Nanobody designs against a probable nicotinate-nucleotide adenylyltransferase

The starting design was a 125-residue nanobody (VHH), modelled against a probable nicotinate-nucleotide adenylyltransferase from Nitriliruptoria, or possibly one domain of it. Structures and outcomes here were all computed, and each verdict reflects a predicted interface score rather than a measured affinity.

Target sequence: MPARVGLLGGTFDPPHLGHLVVAESARVDLGLDEVRLLVAGDPWMKRTVGAPAHRVAMTRAAVAEDPHLSVDVRETARDGPTYTAQTLADLHADEPGTRWTFLLGADAVAALEQWHRPDDALAAAAFVAVTRPGHELHVAPRFADRVERLEVPRLEISSTDLRARYASGRSTRYLVPEAVDRYVRDHRLYVE

Starting design: QVQLVESGGGLVQAGGSLRLSCAASGRNLSSYTIGWFRQAPGKEREFVAAIRLSDGTTYYADSVKGRFTISRDNAKNTVYLQMNSLKPEDTAVYYCAARREDDLFSIGEEGFPYWGQGTQVTVSS

Numbering runs sequentially along each chain and follows no antibody scheme. Edits always refer to the binder.

At the start, CDR3 supplied much of the interface. Its F105 lay against target L8, L103, L104, G105 and V130, while its E110 hydrogen-bonded to target T84 and H116. Binder E101 formed a salt bridge with target R163, and binder Y114 a hydrogen bond with target D107. Binder T33, F47, Y59, R99 and F112 gathered around target W44, and R52 in CDR2 paired with target D13. This design was the first baseline.

1. D103Y and S106G, both in CDR3, were together predicted to be beneficial. Binder D103 had no stable partner, whereas the tyrosine rested against target D107 and A108 and hydrogen-bonded to the A108 backbone. Position 106 went from grazing target G9 to grazing W115. The nanobody shifted, and its L104 gained a backbone hydrogen bond with target G105. Removing an acid near target D107 or making the loop more flexible may have helped, but the edits were not separated. This became the baseline.

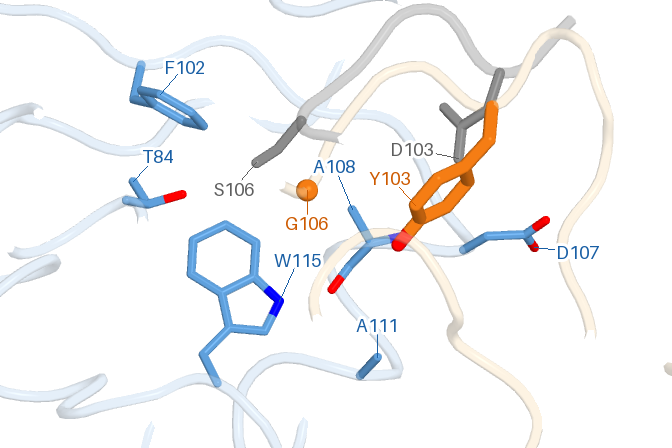
D103Y and S106G near target D107, A108 and W115, with old side chains in gray, new ones in orange and target residues in blue. In every panel, a dashed line is a polar contact in that particular model; a bond that most other predictions lack is treated as absent in the text.

2. With L104P in CDR3, predicted affinity fell sharply. The leucine had touched target L8 and bonded through its backbone to target G105, while the variant could not be placed reliably. Proline lacks an amide hydrogen and restricts the backbone, which plausibly disrupted that pairing. The baseline stood.

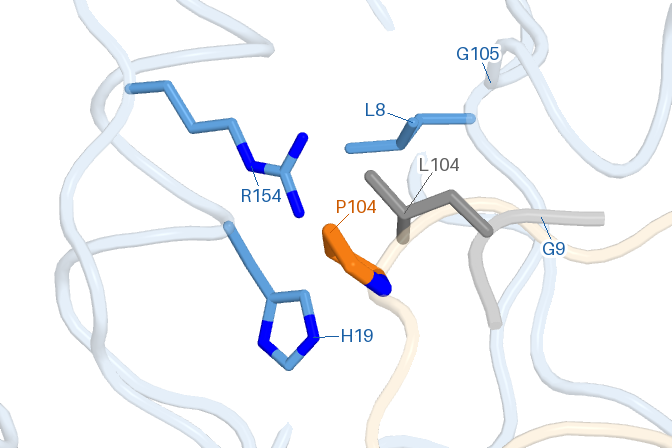
L104P, with target L8, G9, H19 and G105.

3. The CDR3 edits E101Y and E110L ranked far worse and were dropped. No dependable binding mode emerged. Binder E101 had paired with target R163, and binder E110 had hydrogen-bonded to the T84 side chain and the T84 and H116 backbones of the target. Neither replacement offered a carboxylate, so either loss could have mattered.

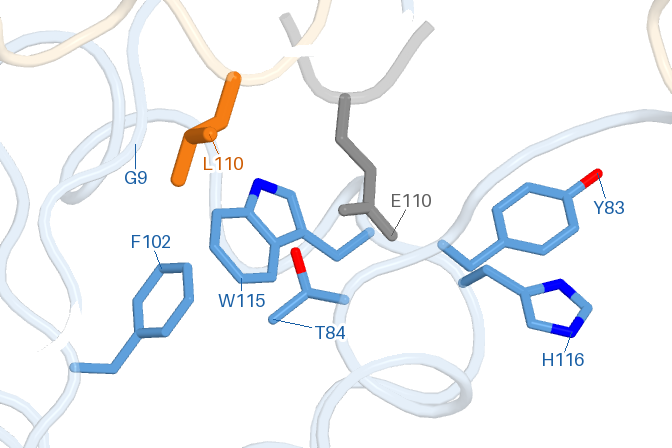
E110L, overlaid on the earlier design's pose, with target Y83, T84, W115 and H116.

4. G106L and P113A, in CDR3, were predicted to be neutral. The leucine only skimmed target G9, G10 and T11, and the alanine kept the proline's contact with target D107. Binder F105 gained contacts with target L8 and L103, but binder L104 lost its backbone bond to target G105. These changes may have offset each other. The baseline was unchanged.

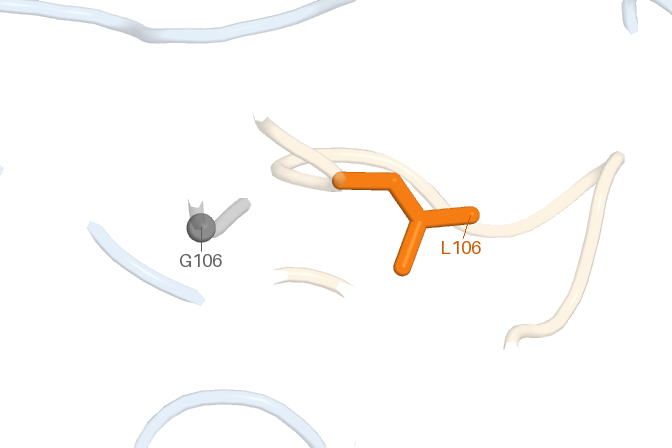
G106L, with the old binder overlaid on the new pose and no target residue near enough to draw.

5. Combining L104P with G106M gave a design predicted to bind more weakly. The nanobody settled differently, with the proline just reaching target R154 and the methionine just reaching target G9. Position 104 lost its links to target L8 and G105, and binder Y114 lost its hydrogen bond to target D107. New bonds from the framework to target Q114 and H116 evidently did not compensate. Neither edit was kept.

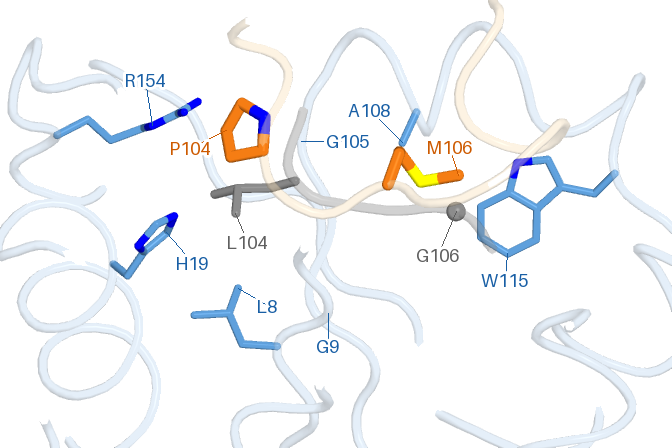
L104P and G106M, with target L8, G9, G105, W115 and R154.

6. Y103M and I107L, in CDR3, ranked about level with the baseline. Methionine still touched target D107 but gave up the tyrosine's interactions with A108. Leucine retained the isoleucine's contacts with target E75, T82 and T84 and added L38. Both replacements were sizeable and hydrophobic, which may explain why the pair was tolerated. The baseline remained.

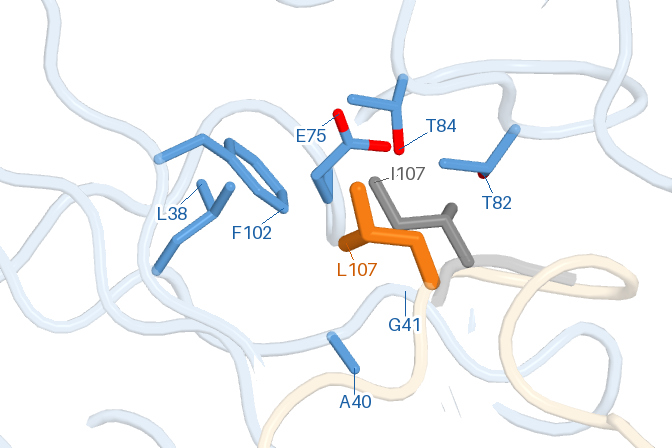
I107L, with target L38, E75, T82 and T84.

7. The CDR3 pair R99I and L104V was far inferior by the score and was discarded. Its placement on the target was uncertain. Binder R99 had formed a salt bridge with target D42 and leaned on W44, and isoleucine could not supply that charge. Valine is shorter than leucine and branches nearer the backbone, so it may have fitted poorly beside target L8 and G105. The blame could not be divided.

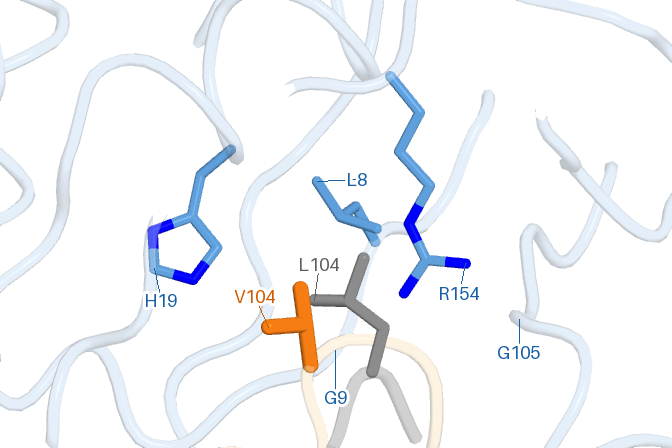
L104V, with target L8, G9, H19 and G105.

8. Y114L, at the end of CDR3, lowered predicted affinity. The tyrosine had both touched and hydrogen-bonded to target D107, whereas leucine found no lasting partner. Binder D107 contact at this position thus seemed to need more reach or polarity than leucine offers. Binder E110 also lost its bond to the target H116 backbone. The tyrosine was retained.

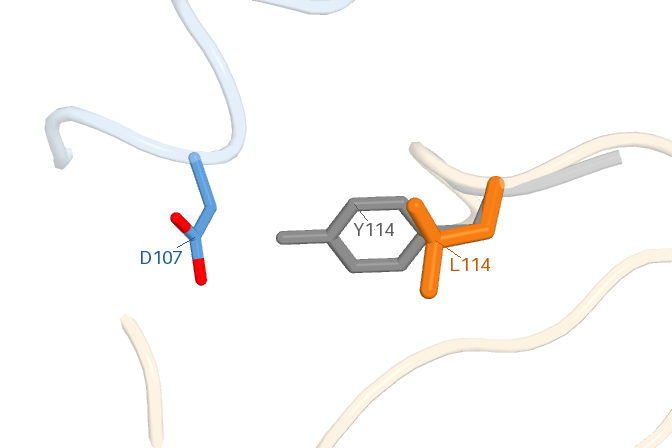
Y114L, with target D107.

9. R99K with F105P, both in CDR3, ranked worse. There was no reliable model of the complex. Lysine kept the charge that had paired with target D42, but lacked arginine's flat guanidinium group, which suits a tryptophan such as target W44. Proline removed the ring that had lain against target G9 and constrained the loop. Either could have been responsible, and neither was carried forward.

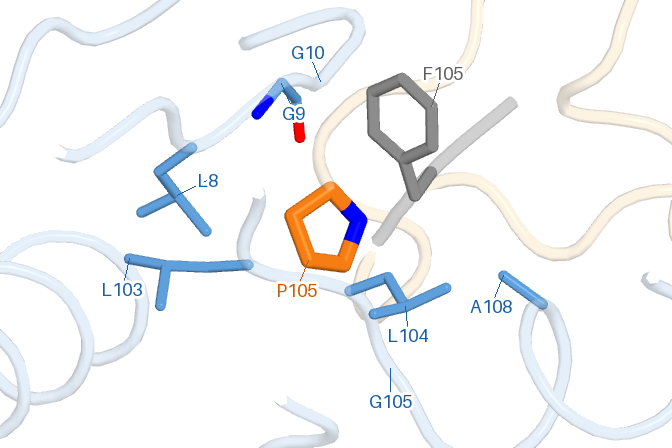
F105P, with target L8, G9, G10 and G105.

10. E110D, in CDR3, was predicted to bind much more tightly. Aspartate preserved the hydrogen bonds to target T84 and H116, stayed against Y83 and W115, and added a bond from its own backbone to W115. Elsewhere, binder S54 and E101 reached target T160, and binder Y103 left target D107 for H19. The shorter acid probably held the same polar site while letting the loop seat better. This became the baseline.

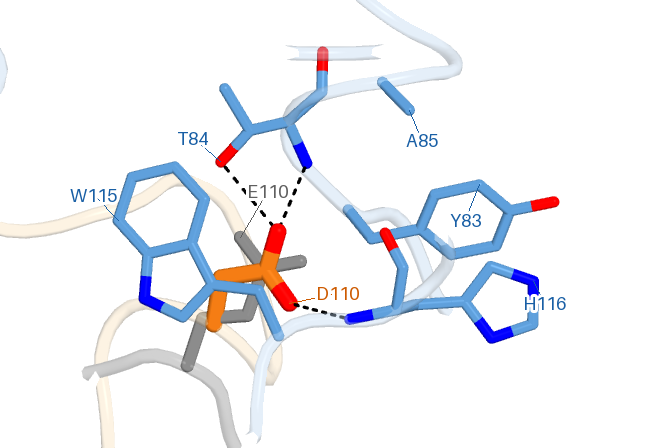
E110D, with target Y83, T84, A85, W115 and H116.

11. D110I was predicted to be strongly deleterious. The nanobody moved, and the isoleucine lay among target L38, A40, E75 and T87, without the aspartate's hydrogen bonds to T84, W115 and H116. Binder E101 also lost its bonds to target T11 and T160. The new packing apparently could not replace a polar anchor, and D110 stayed.

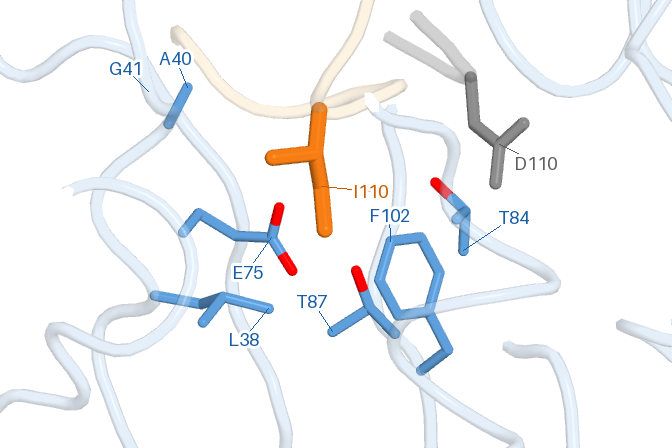
D110I, with the old binder overlaid on the new pose, near target L38, A40, E75 and T87.

12. I107L, this time alone, was inferior by the score. In this baseline the isoleucine nestled among target L38, E75, Y83, T84, T87 and F102. Leucine kept the backbone bond to target T84 but lost E75 and Y83, and the binder's contacts with target T160 also lapsed. The swap had been tolerated alongside Y103M in design 6, so branching may have mattered more once the residue was this enclosed. The baseline held.

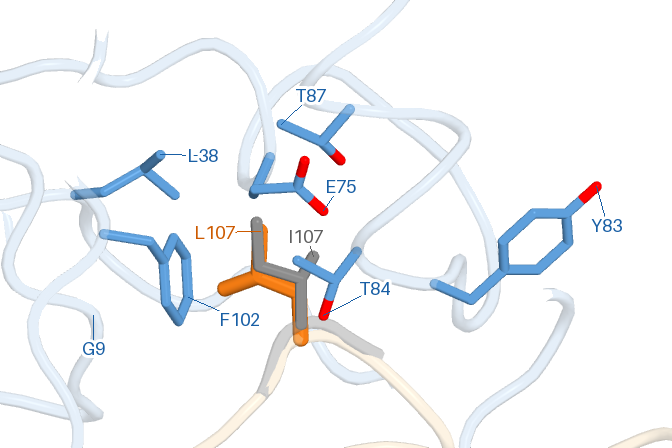
I107L, with target L38, E75, Y83, T84, T87 and F102.

13. With S31D in CDR1 and P113A in CDR3, predicted affinity rose. The serine had no consistent partner, while the aspartate brushed target S158 and T160. Alanine again maintained the contact with target D107. Binder Y59 gained target M45, but binder T33, F47 and R52 lost contacts with target W44, P43 and R163, respectively. These changes did not clearly explain the gain, and neither edit was tested alone. Both entered the baseline.

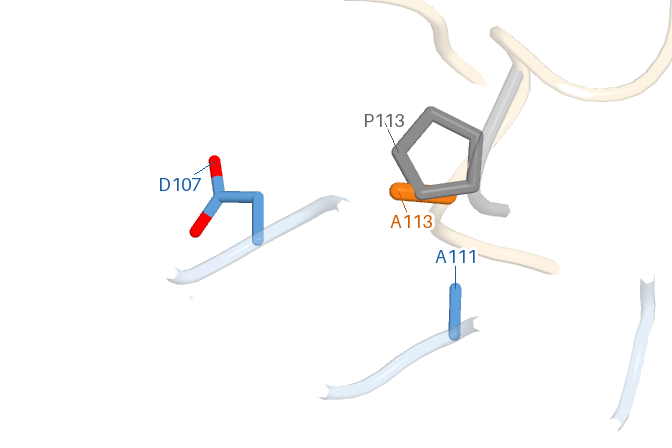
P113A, with target D107 and A111.

14. Y114R, in CDR3, was predicted to bind more weakly. Although its charge might have suited target D107, arginine made no persistent contact, and the tyrosine's hydrogen bond and packing there were lost. Taken with Y114L, this suggested a need for a rigid ring carrying a hydrogen-bond donor. The edit was set aside.

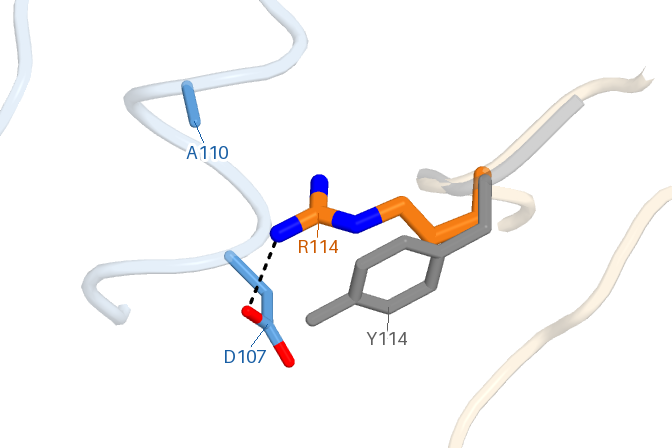
Y114R, with target D107 and A110.

15. E101T and Y103N, in CDR3, made predicted affinity fall steeply. Threonine touched target T11 but lost the backbone hydrogen bond to it. The tyrosine had lain against target L8, H19 and V22, while the small, polar asparagine merely grazed G9. Binder R100 lost its salt bridge with target D107, and binder D102 its bonds to target T11 and H16. The pair seemed to unseat this whole stretch, and the baseline was kept.

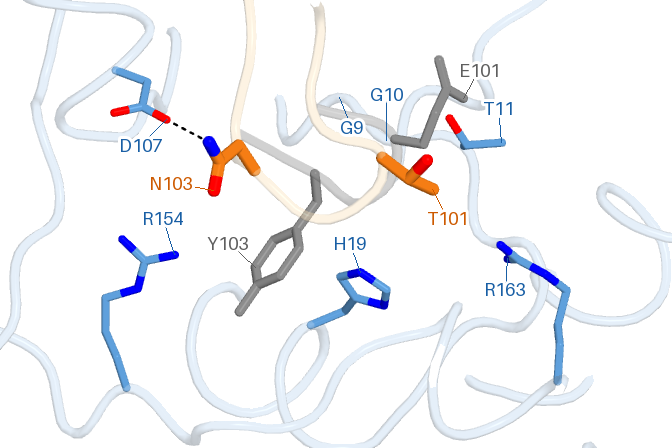
Y103N and E101T, with target G9, G10, T11 and H19.

16. D110I, applied to the newer baseline, again ranked far worse. The isoleucine touched only target W115, and the aspartate's hydrogen bonds disappeared. As the nanobody shifted, its E101 and D102 lost their backbone bonds to target T11, suggesting that position 110 helped position the rest of the loop. The edit was rejected.

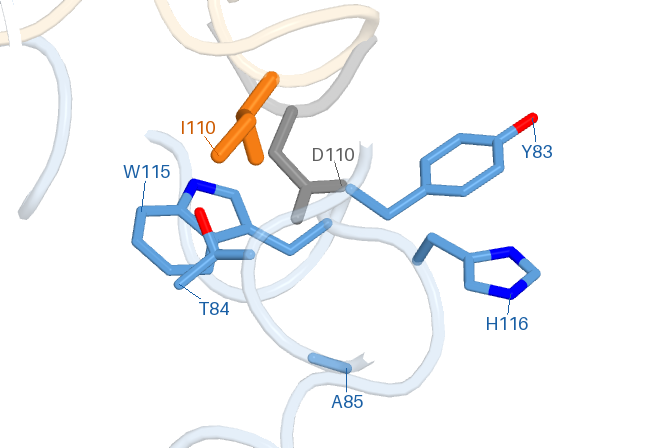
D110I, with target Y83, T84, A85, W115 and H116.

Design 13 was the best overall, carrying S31D, D103Y, S106G, E110D and P113A. It ranked far better than the start, and its interface was predicted with confidence.

Final design: QVQLVESGGGLVQAGGSLRLSCAASGRNLSDYTIGWFRQAPGKEREFVAAIRLSDGTTYYADSVKGRFTISRDNAKNTVYLQMNSLKPEDTAVYYCAARREDYLFGIGEDGFAYWGQGTQVTVSS

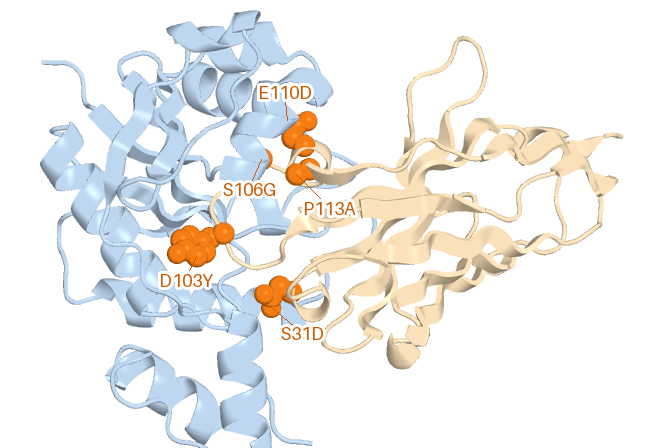
The whole final complex, with the target in pale blue, the binder in pale orange and side chains that differ from the start as orange spheres.

For this target, the predictions favor a CDR3 that combines polar anchors with fitted hydrophobic side chains. The clearest preference was for a short acid at binder position 110, hydrogen-bonding to target T84 and H116. Single edits also supported isoleucine at 107, near target L38, Y83 and F102, and tyrosine at 114, against target D107.

Less directly, the models favor a large side chain at binder 103, against target L8, H19 and V22, and leucine at 104, with its backbone free to pair with target G9 and G105. In the final model, binder F105 covered target G10 and A40, binder E101 and D102 bonded to target T11, and D102 also reached H16, H19 and S159. Binder arginines 52, 99 and 100 met target D13, D42 and D107, respectively, while binder F47, Y59 and F112 surrounded target W44.

The predictions argue against a hydrophobic residue at 110, proline at 104, and leucine or arginine at 114. Replacing R99, E101 or F105 also fared poorly, though those edits were only tested in pairs.